Scientist: The target is the S23 ribosomal protein from Bacteroidota: MRDYKKYKVWELGHKISSMIYKLTSVFPKEEIYSLTSQMRRASYSIPSNIVEGCGRETDQEFKRYLTITRGSATELEYFLFLVKDLGIINQNDFDKVNENVNRVKRCLNNLINKI

The starting binder is an antibody Fv: VH: QVQLPESGPRLVKPSETLSLTCSVSGESISNGANYWTWIRQHPGKGLEWIGNIYIVSGANYSPSLKTRLTISIDTSKNQFYLRLNSATAADTAVYYCARESLQRSLDEETATMRSVWGQGTTVTVSS VL: DIVMTQSPLSLPVTPGEPASISCRSSQSLLNSDGINWLDWYLQKPGQSPQLLIYLASNRYSGVPDRFSGSGSGTYFTLKISRVEAEDVGVYYCMQRLSSPNTFGQGTKVEIK

Co-folded model of the target and the binder:
Amino acid sequence: MRDYKKYKVWELGHKISSMIYKLTSVFPKEEIYSLTSQMRRASYSIPSNIVEGCGRETDQEFKRYLTITRGSATELEYFLFLVKDLGIINQNDFDKVNENVNRVKRCLNNLINKI
Amino acid sequence: QVQLPESGPRLVKPSETLSLTCSVSGESISNGANYWTWIRQHPGKGLEWIGNIYIVSGANYSPSLKTRLTISIDTSKNQFYLRLNSATAADTAVYYCARESLQRSLDEETATMRSVWGQGTTVTVSS
Amino acid sequence: DIVMTQSPLSLPVTPGEPASISCRSSQSLLNSDGINWLDWYLQKPGQSPQLLIYLASNRYSGVPDRFSGSGSGTYFTLKISRVEAEDVGVYYCMQRLSSPNTFGQGTKVEIK
């Protein structure tokens, strides 16, 4: 059993989730059940899938959950590009969140390769 | 600097369509953070929200006007429009267009509002 | 529809005095993100409305610091610490939590 609190990638995922909740809090109301909800779900799926993987019995299952986590990070990366392209968020906020998403993706790749 | 002049006929006959244009200068109407809003004010009365349009998903209308009201956007002309069918004397008012948007920066504790109103145009509905 | 009720509806003031306007909503304007979706506008005589305060307590760009907003949920207050002659006009609260957005009836502030 792994302790998820010891993983930097979990810590980054939690930080990203907080950033996304802040950014989406004033999104157009029409996005409540679309961009707002989907971005929030993709964001907290990063730390939550890491937590689930840490609760699994085998290294093979842990790696599977890290692969799922990478998918959530990629999905969020696309949403960030979309909302920047639409003008809903500015370039500076996009860069800040996207930098952390890229750090998550690199950490995941390194961790997956070690297992 | 963003400006929102309203234009259209000042006199409309009962049963005809009240049509107004808001011309947007100083920014693109295609920005996905913006609500493009119509508000009216009857003579001697307060403000009444009529509806808005959000470019990504469309318009929202006041329930009391919904059956007669269309708000639309033309991105190529950088304009948005109000159409109110079957006009009556009760539709006599000053009509304002407005642009409102909120964005929340990660660097700041609070959200930033951008709000601009047109000068208003008086429309009289009378025979 | 969320009904917005202002008090008082008429507020005569002497320049240099404080002024306070209240706004009550028929439903809470505080959403799940901890934001109160309540704005204050001023319509000066012969002019379009202009935003003063947004999201209950944030001063809009260029608004003097003598204007402040407070409150949460269903009860909100706009305060002017020292009224100036240029502050006369009709003050409106407006909720933007839900469609349709709705205004209060207005509070006419005038020099007595």
């Amino acid at each position: 059993m792994r302790d998820y609190k010891k993983y930097k990638v979990w810590e980054l995922g939690h930080k990203i989730s907080s950033m996304i909740y802040k950014l989406t809090s004033v999104f157009p109301k029409e996005e409540i059940y679309s961009l707002t909800s989907q971005m929030r779900r993709a964001s907290y799926s990063i730390p939550s899938n890491i937590v689930e993987g840490c609760g699994r019995e085998t290294d093979q299952e842990f790696k599977r959950y890290l692969t799922i986590t990478r998918g959530s990070a990629t999905e969020l990366e696309y949403f960030l590009f979309l909302v920047k392209d639409l003008g809903i968020i500015n370039q500076n906020d996009f860069d800040k969140v996207n930098e952390n998403v890229n750090r998550v993706k690199r950490c995941l790749n390194n961790l997956i390769n070690k297992i | 600097q963003v400006q929102l002049p309203e234009s259209g006929p000042r006199l409309v006959k009962p049963s005809e369509t009240l049509s107004l244009t808001c011309s947007v200068s100083g920014e693109s109407i295609s920005n996905g953070a913006n609500y493009w809003t119509w508000i009216r004010q009857h003579p001697g009365k307060g403000l009444e929200w009529i509806g808005n349009i959000y470019i990504v998903s469309g318009a929202n209308y006041s329930p009391s006007l919904k059956t007669r009201l269309t708000i639309s956007i033309d991105t190529s002309k950088n304009q948005f429009y109000l159409r109110l069918n079957s006009a009556t004397a009760a539709d006599t008012a000053v009509y304002y267009c407005a642009r409102e948007s909120l964005q929340r920066s990660l660097d700041e504790e609070t959200a930033t509002m951008r709000s601009v109103w047109g000068q208003g145009t008086t429309v009289t509905v009378s025979s | 529809d969320i009904v917005m009720t202002q008090s008082p509806l008429s507020l005569p003031v002497t320049p240099g005095e404080p002024a306070s306007i209240s706004c009550r909503s028929s439903q809470s304007l505080l959403n799940s993100d901890g934001i109160n979706w309540l704005d204050w506008y001023l319509q000066k005589p012969g002019q379009s409305p202009q935003l003063l305060i947004y999201l209950a307590s944030n001063r809009y760009s260029g608004v003097p610091d003598r204007f402040s907003g407070s409150g949460s949920g269903t009860y909100f207050t706009l305060k002017i610490s020292r009224v100036e002659a240029e502050d006369v006009g009709v003050y409106y609260c407006m909720q933007r939590l839900s469609s349709p957005n709705t205004f209060g009836q207005g509070t006419k502030v005038e020099i007595k």

How does it sit on the target?

Colleague: All the structures and binding outcomes here are computed predictions, not measurements. Numbering runs sequentially along each chain. In CDR-H3, heavy-chain L106 nestles among target helix residues M19, K22, L23, D93 and K96. Heavy-chain Y35, Y54 and N60 meet the target loop from P28 to E31, while the light chain's first CDR reaches target S25, V26, K29 and R40.

Scientist: Suppose someone swaps in heavy-chain N60Y. Would that be a predicted upgrade for binding?

Colleague: No, a predicted downgrade. The asparagine, in CDR-H2, hydrogen-bonds to target E30, whereas the tyrosine only rests against it. Packing seems a poor substitute for that polar link.

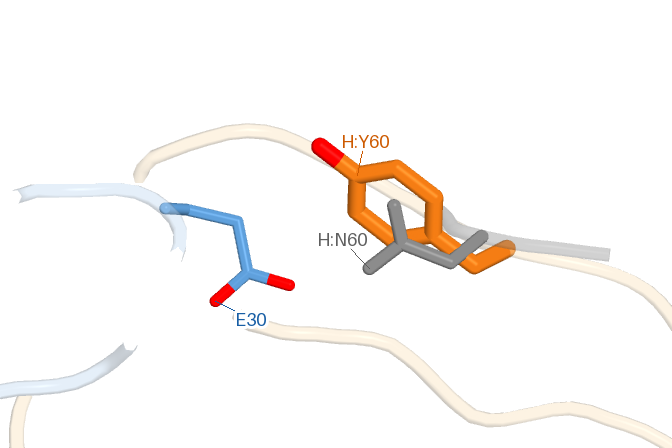
Heavy-chain N60Y beside target E30, with the old side chain gray, the new one orange and target residues blue. The close-ups each come from a single predicted structure, whose polar contacts are dashed; the discussion ignores those that don't recur across predictions.

Scientist: Is the light-chain I35T variant predicted to bind more strongly?

Colleague: No, it is predicted to bind more weakly. The CDR-L1 isoleucine lies against target S25, while the smaller threonine makes no lasting contact. Light-chain D33 also loses its salt bridge to target R40, and heavy-chain Q103 its hydrogen bonds to the backbone of target G87 and I88. New backbone bonds from light-chain R96 and L97 to target K29 apparently cannot compensate.

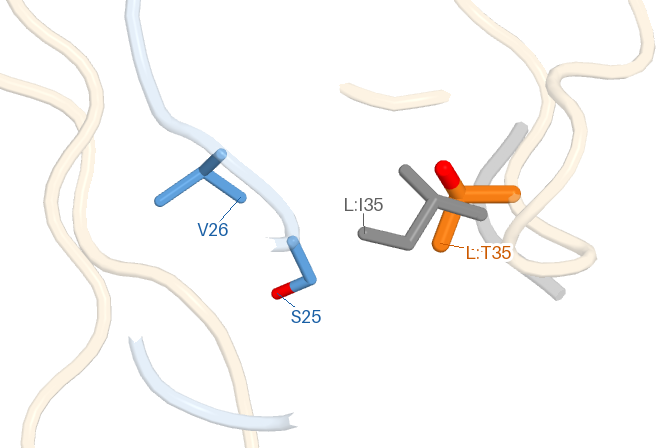
Light-chain I35T with target S25 and V26.

Scientist: Is heavy-chain A33Q+R104M+L106Y + light-chain L97D tolerated without loss of predicted affinity?

Colleague: No, modelled affinity drops. Heavy-chain Q33 gains packing against target I88. Heavy-chain M104 spreads across target K22, L23 and V26 but lacks arginine's hydrogen bond to S25, and heavy-chain Y106 reaches target V97 while letting go of K22. Light-chain 97 just grazes target K29 either way. Lost hydrogen bonds may outweigh the added packing, but no single change can be blamed.

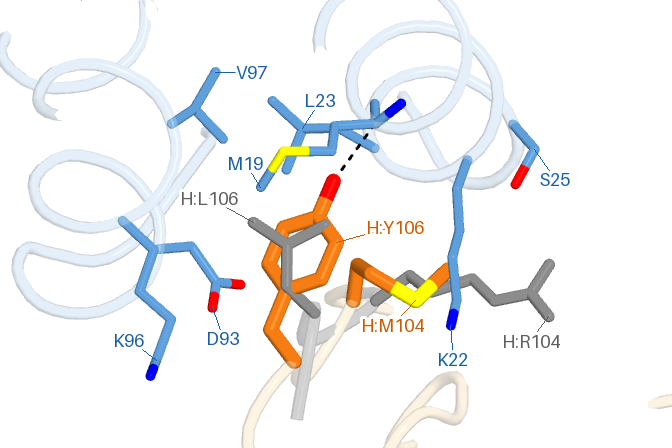
Heavy-chain R104M+L106Y among target M19, K22, L23, S25, D93, K96 and V97.

Scientist: Should I expect heavy-chain R104G to leave binding intact, or change it?

Colleague: Expect a change, much for the worse. The arginine leans on target K22 and bonds to S25; with glycine, the binder has no reliable predicted placement. Removing the side chain probably costs those contacts and loosens CDR-H3.

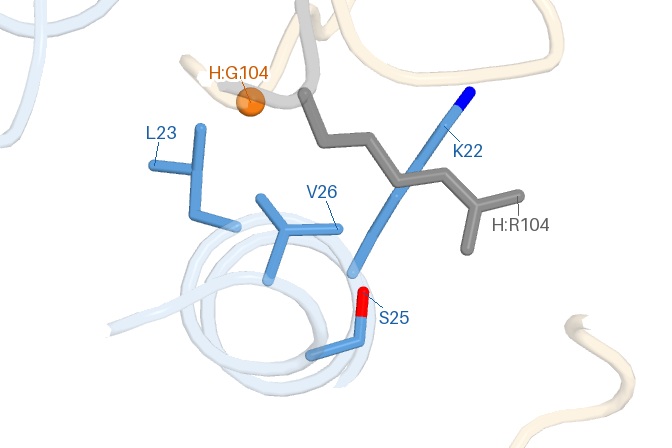
Heavy-chain R104G with target K22, L23, S25 and V26.

Scientist: True or false: heavy-chain N31D strengthens predicted binding.

Colleague: False; the prediction is essentially unchanged. This CDR-H1 asparagine only brushes target L86 and G87, and the aspartate holds no contact, so there seems little at stake. Heavy-chain Q103 loses its bond to target G87 at no evident cost. The starting design remains the best design so far.

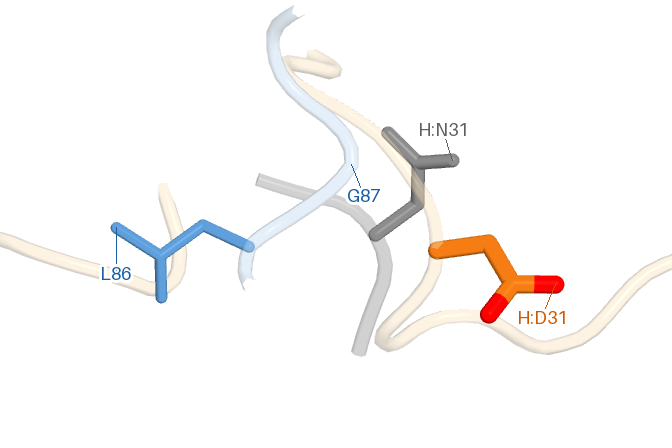
Heavy-chain N31D near target L86 and G87.

Scientist: What happens when the binder carries light-chain N31D?

Colleague: Predicted binding improves, making this the best design so far. The CDR-L1 asparagine has no stable target contact, while the aspartate just reaches target K29. A negative charge near that lysine plausibly helps, though so faint a contact cannot settle the reason.

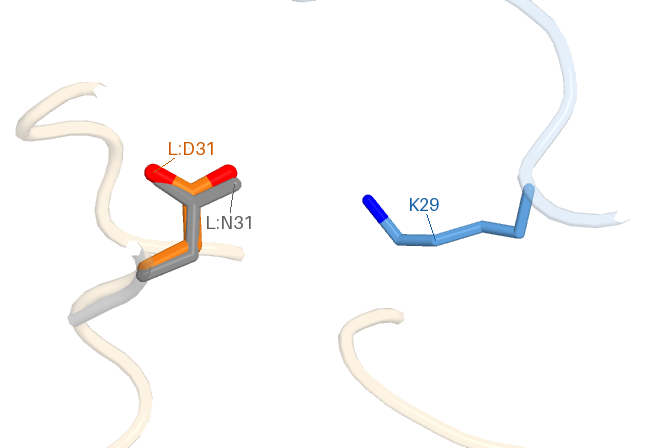
Light-chain N31D near target K29.

Scientist: Suppose we add heavy-chain S57A to that design. Is it an upgrade?

Colleague: No, more of a wash in the predictions. Serine and alanine both sit against target E30, which suggests this CDR-H2 hydroxyl is dispensable. The serine stays.

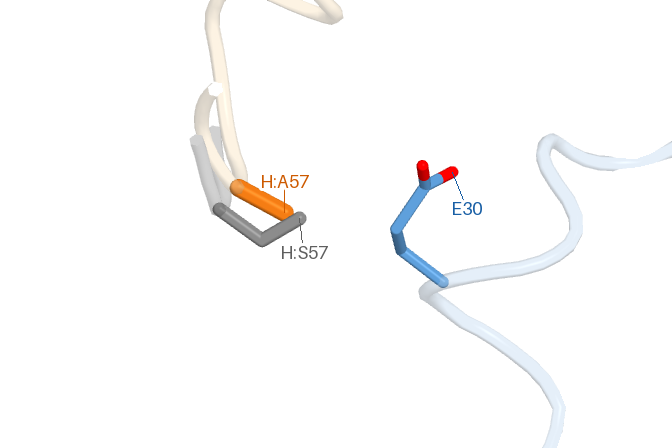
Heavy-chain S57A beside target E30.

Scientist: With light-chain D31 in place, is heavy-chain N60Y predicted to bind more strongly?

Colleague: No, it again comes out weaker in the predictions. It makes the same trade at target E30, a hydrogen bond for packing alone, and the light-chain change does not rescue it.

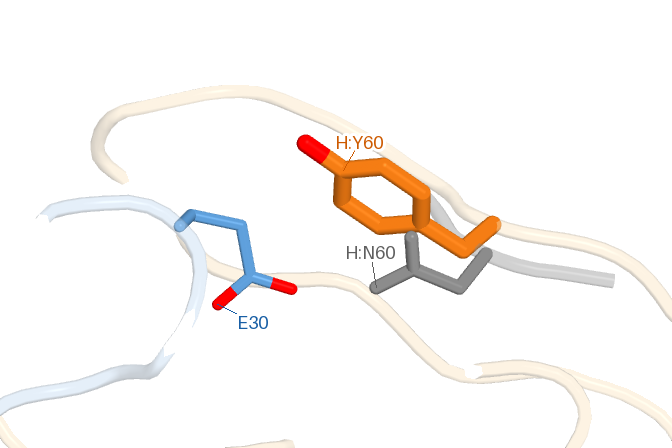
Heavy-chain N60Y with target E30.

Scientist: Is heavy-chain D107I tolerated without loss of computed affinity?

Colleague: No, computed affinity is lost. This CDR-H3 aspartate hydrogen-bonds to target N92 and forms a salt bridge with K96. Isoleucine can do neither and merely skims that lysine. Heavy-chain R104 also loses its bond to target S25, and heavy-chain L106 and E108 lose contacts with target K22, so the aspartate may help position the loop.

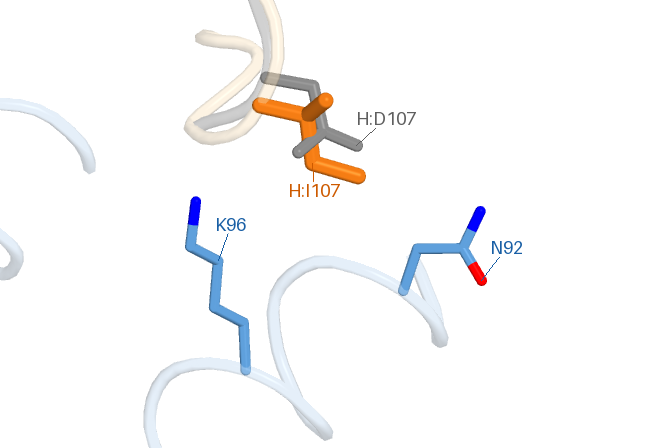
Heavy-chain D107I with target N92 and K96.

Scientist: Should I expect heavy-chain R104S+L106G + light-chain R96V+L97P to leave binding intact?

Colleague: Expect a large change for the worse, with no dependable bound arrangement. The two original light-chain residues scarcely touch target K29, whereas the heavy-chain pair supplies much of the packing against the target helices. Shrinking that pair is the likelier cause, although valine and proline could also distort CDR-L3.

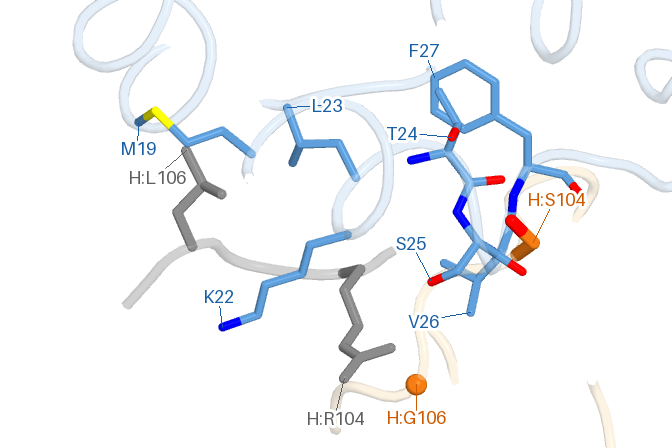
Heavy-chain R104S+L106G, laid onto the earlier design's pose, with target M19 and K22 through F27.

Scientist: True or false: heavy-chain Y54N strengthens modelled binding.

Colleague: False; modelled binding gets weaker. The CDR-H2 tyrosine covers target P28, E30 and E31 and hydrogen-bonds to E31. Asparagine keeps only a glancing contact with P28, so it is probably too small to replace the ring.

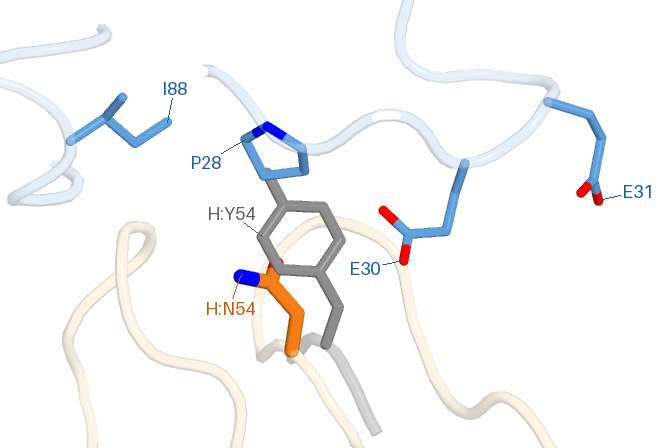
Heavy-chain Y54N with target P28, E30, E31 and I88.

Scientist: What happens with heavy-chain Y35F?

Colleague: Binding is expected to deteriorate. The CDR-H1 ring still lies against target P28 and E30, but without its hydroxyl it loses hydrogen bonds to E30 and the K29 backbone. Heavy-chain Y54 and S57 also lose contacts with this target loop, suggesting that the hydroxyl helps organize the whole patch.

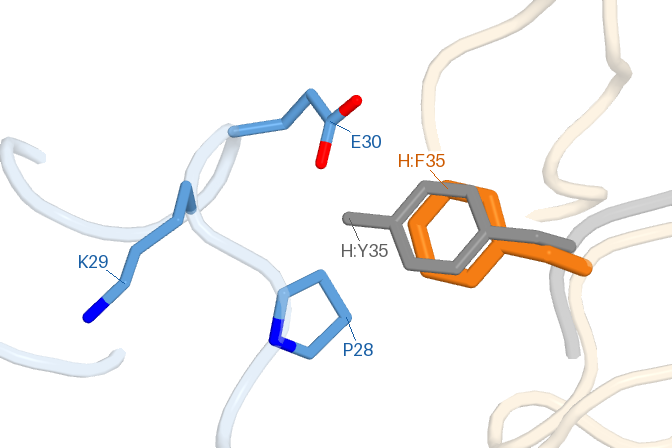
Heavy-chain Y35F with target P28, K29 and E30.

Scientist: Suppose someone swaps in heavy-chain A33G+Y35F+R104L + light-chain I35Y. Would that be an upgrade?

Colleague: No, a predicted downgrade. Heavy-chain L104 and light-chain Y35 both add packing on target V26, and heavy-chain G33 stays at the margin. However, heavy-chain 104 no longer bonds to target S25, nor heavy-chain 35 to target K29 and E30. Heavy-chain Y35F hurts on its own, so it probably contributes.

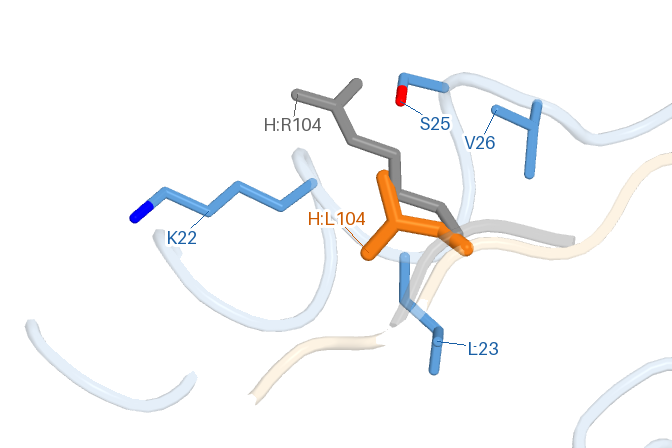
Heavy-chain R104L with target K22, L23, S25 and V26.

Scientist: Is heavy-chain Y54H+N60Y+Q103R+R104Y predicted to bind more strongly?

Colleague: Yes, it is predicted to bind more strongly and becomes the best design so far. Heavy-chain H54 keeps a ring against target P28 and E31. Heavy-chain R103 preserves glutamine's bonds to the backbone of target G87 and I88, and heavy-chain Y104 still leans on target K22, though the S25 bond is gone.

Heavy-chain Y60, unfavorable alone, now hydrogen-bonds to the backbone of target E30 as well as packing there. Perhaps the smaller histidine gives it room, but the gain can only be credited to the four changes together.

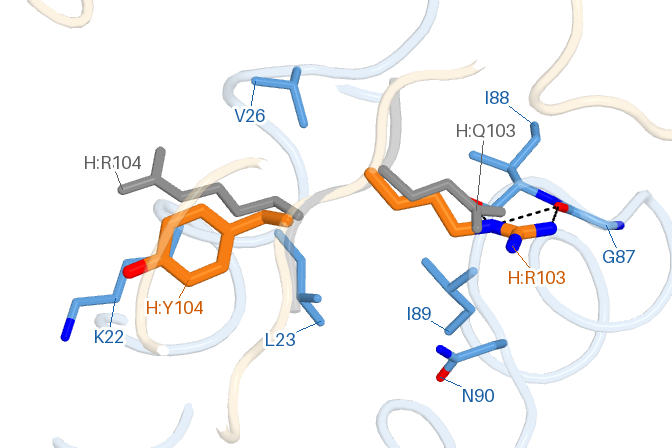
Heavy-chain Q103R+R104Y with target K22, L23, V26 and G87 through N90.

Scientist: Is light-chain S98Q tolerated on top of that?

Colleague: Yes, with predicted affinity about the same. Neither side chain at this CDR-L3 position engages the target consistently, which probably explains it. Heavy-chain S57 merely shifts from target E31 to E30. The change is not kept.

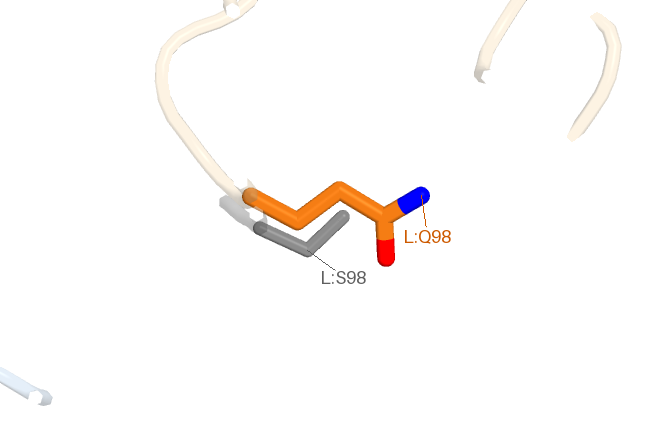
Light-chain S98Q, with no target residue close enough to draw.

Scientist: Which design is best overall?

Colleague: The one carrying heavy-chain Y54H+N60Y+Q103R+R104Y + light-chain N31D: VH: QVQLPESGPRLVKPSETLSLTCSVSGESISNGANYWTWIRQHPGKGLEWIGNIHIVSGAYYSPSLKTRLTISIDTSKNQFYLRLNSATAADTAVYYCARESLRYSLDEETATMRSVWGQGTTVTVSS VL: DIVMTQSPLSLPVTPGEPASISCRSSQSLLDSDGINWLDWYLQKPGQSPQLLIYLASNRYSGVPDRFSGSGSGTYFTLKISRVEAEDVGVYYCMQRLSSPNTFGQGTKVEIK

It is predicted to bind better than the starting design, with a confidently modelled interface in which light-chain D31 now forms a salt bridge with target K29.

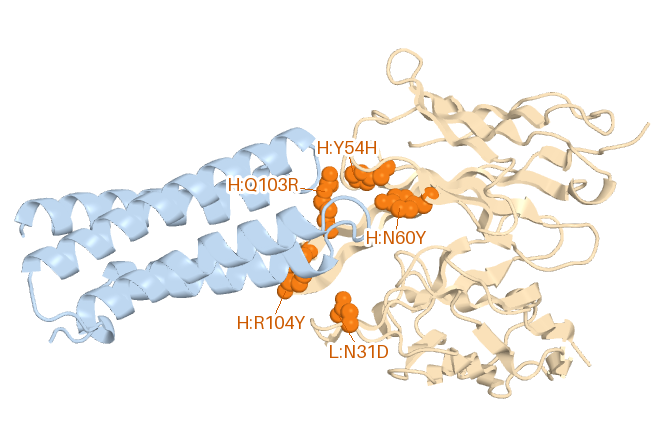
The final complex, with the target pale blue, the binder pale orange and side chains that differ from the start as orange spheres.

Scientist: So what does this target want from a binder?

Colleague: Along the target's P28 to E31 loop, the predictions favor tyrosine at heavy-chain 35, a ring at heavy-chain 54, and a side chain at heavy-chain 60 placed to hydrogen-bond with target E30. Against the helices, they favor a large residue at heavy-chain 104 and isoleucine at light-chain 35. Heavy-chain L106 packs extensively and heavy-chain 103 donates hydrogen bonds to the target backbone, though neither is varied alone. Aspartates at heavy-chain 107 and light-chain 31 and 33 complement target K96, K29 and R40, respectively.

The predictions argue against shrinking the main packing residues, removing the heavy-chain Y35 hydroxyl, or trading heavy-chain D107 for a hydrophobic residue. They favor heavy-chain N60Y only alongside its accompanying changes, so judge a change in the context of its neighbors.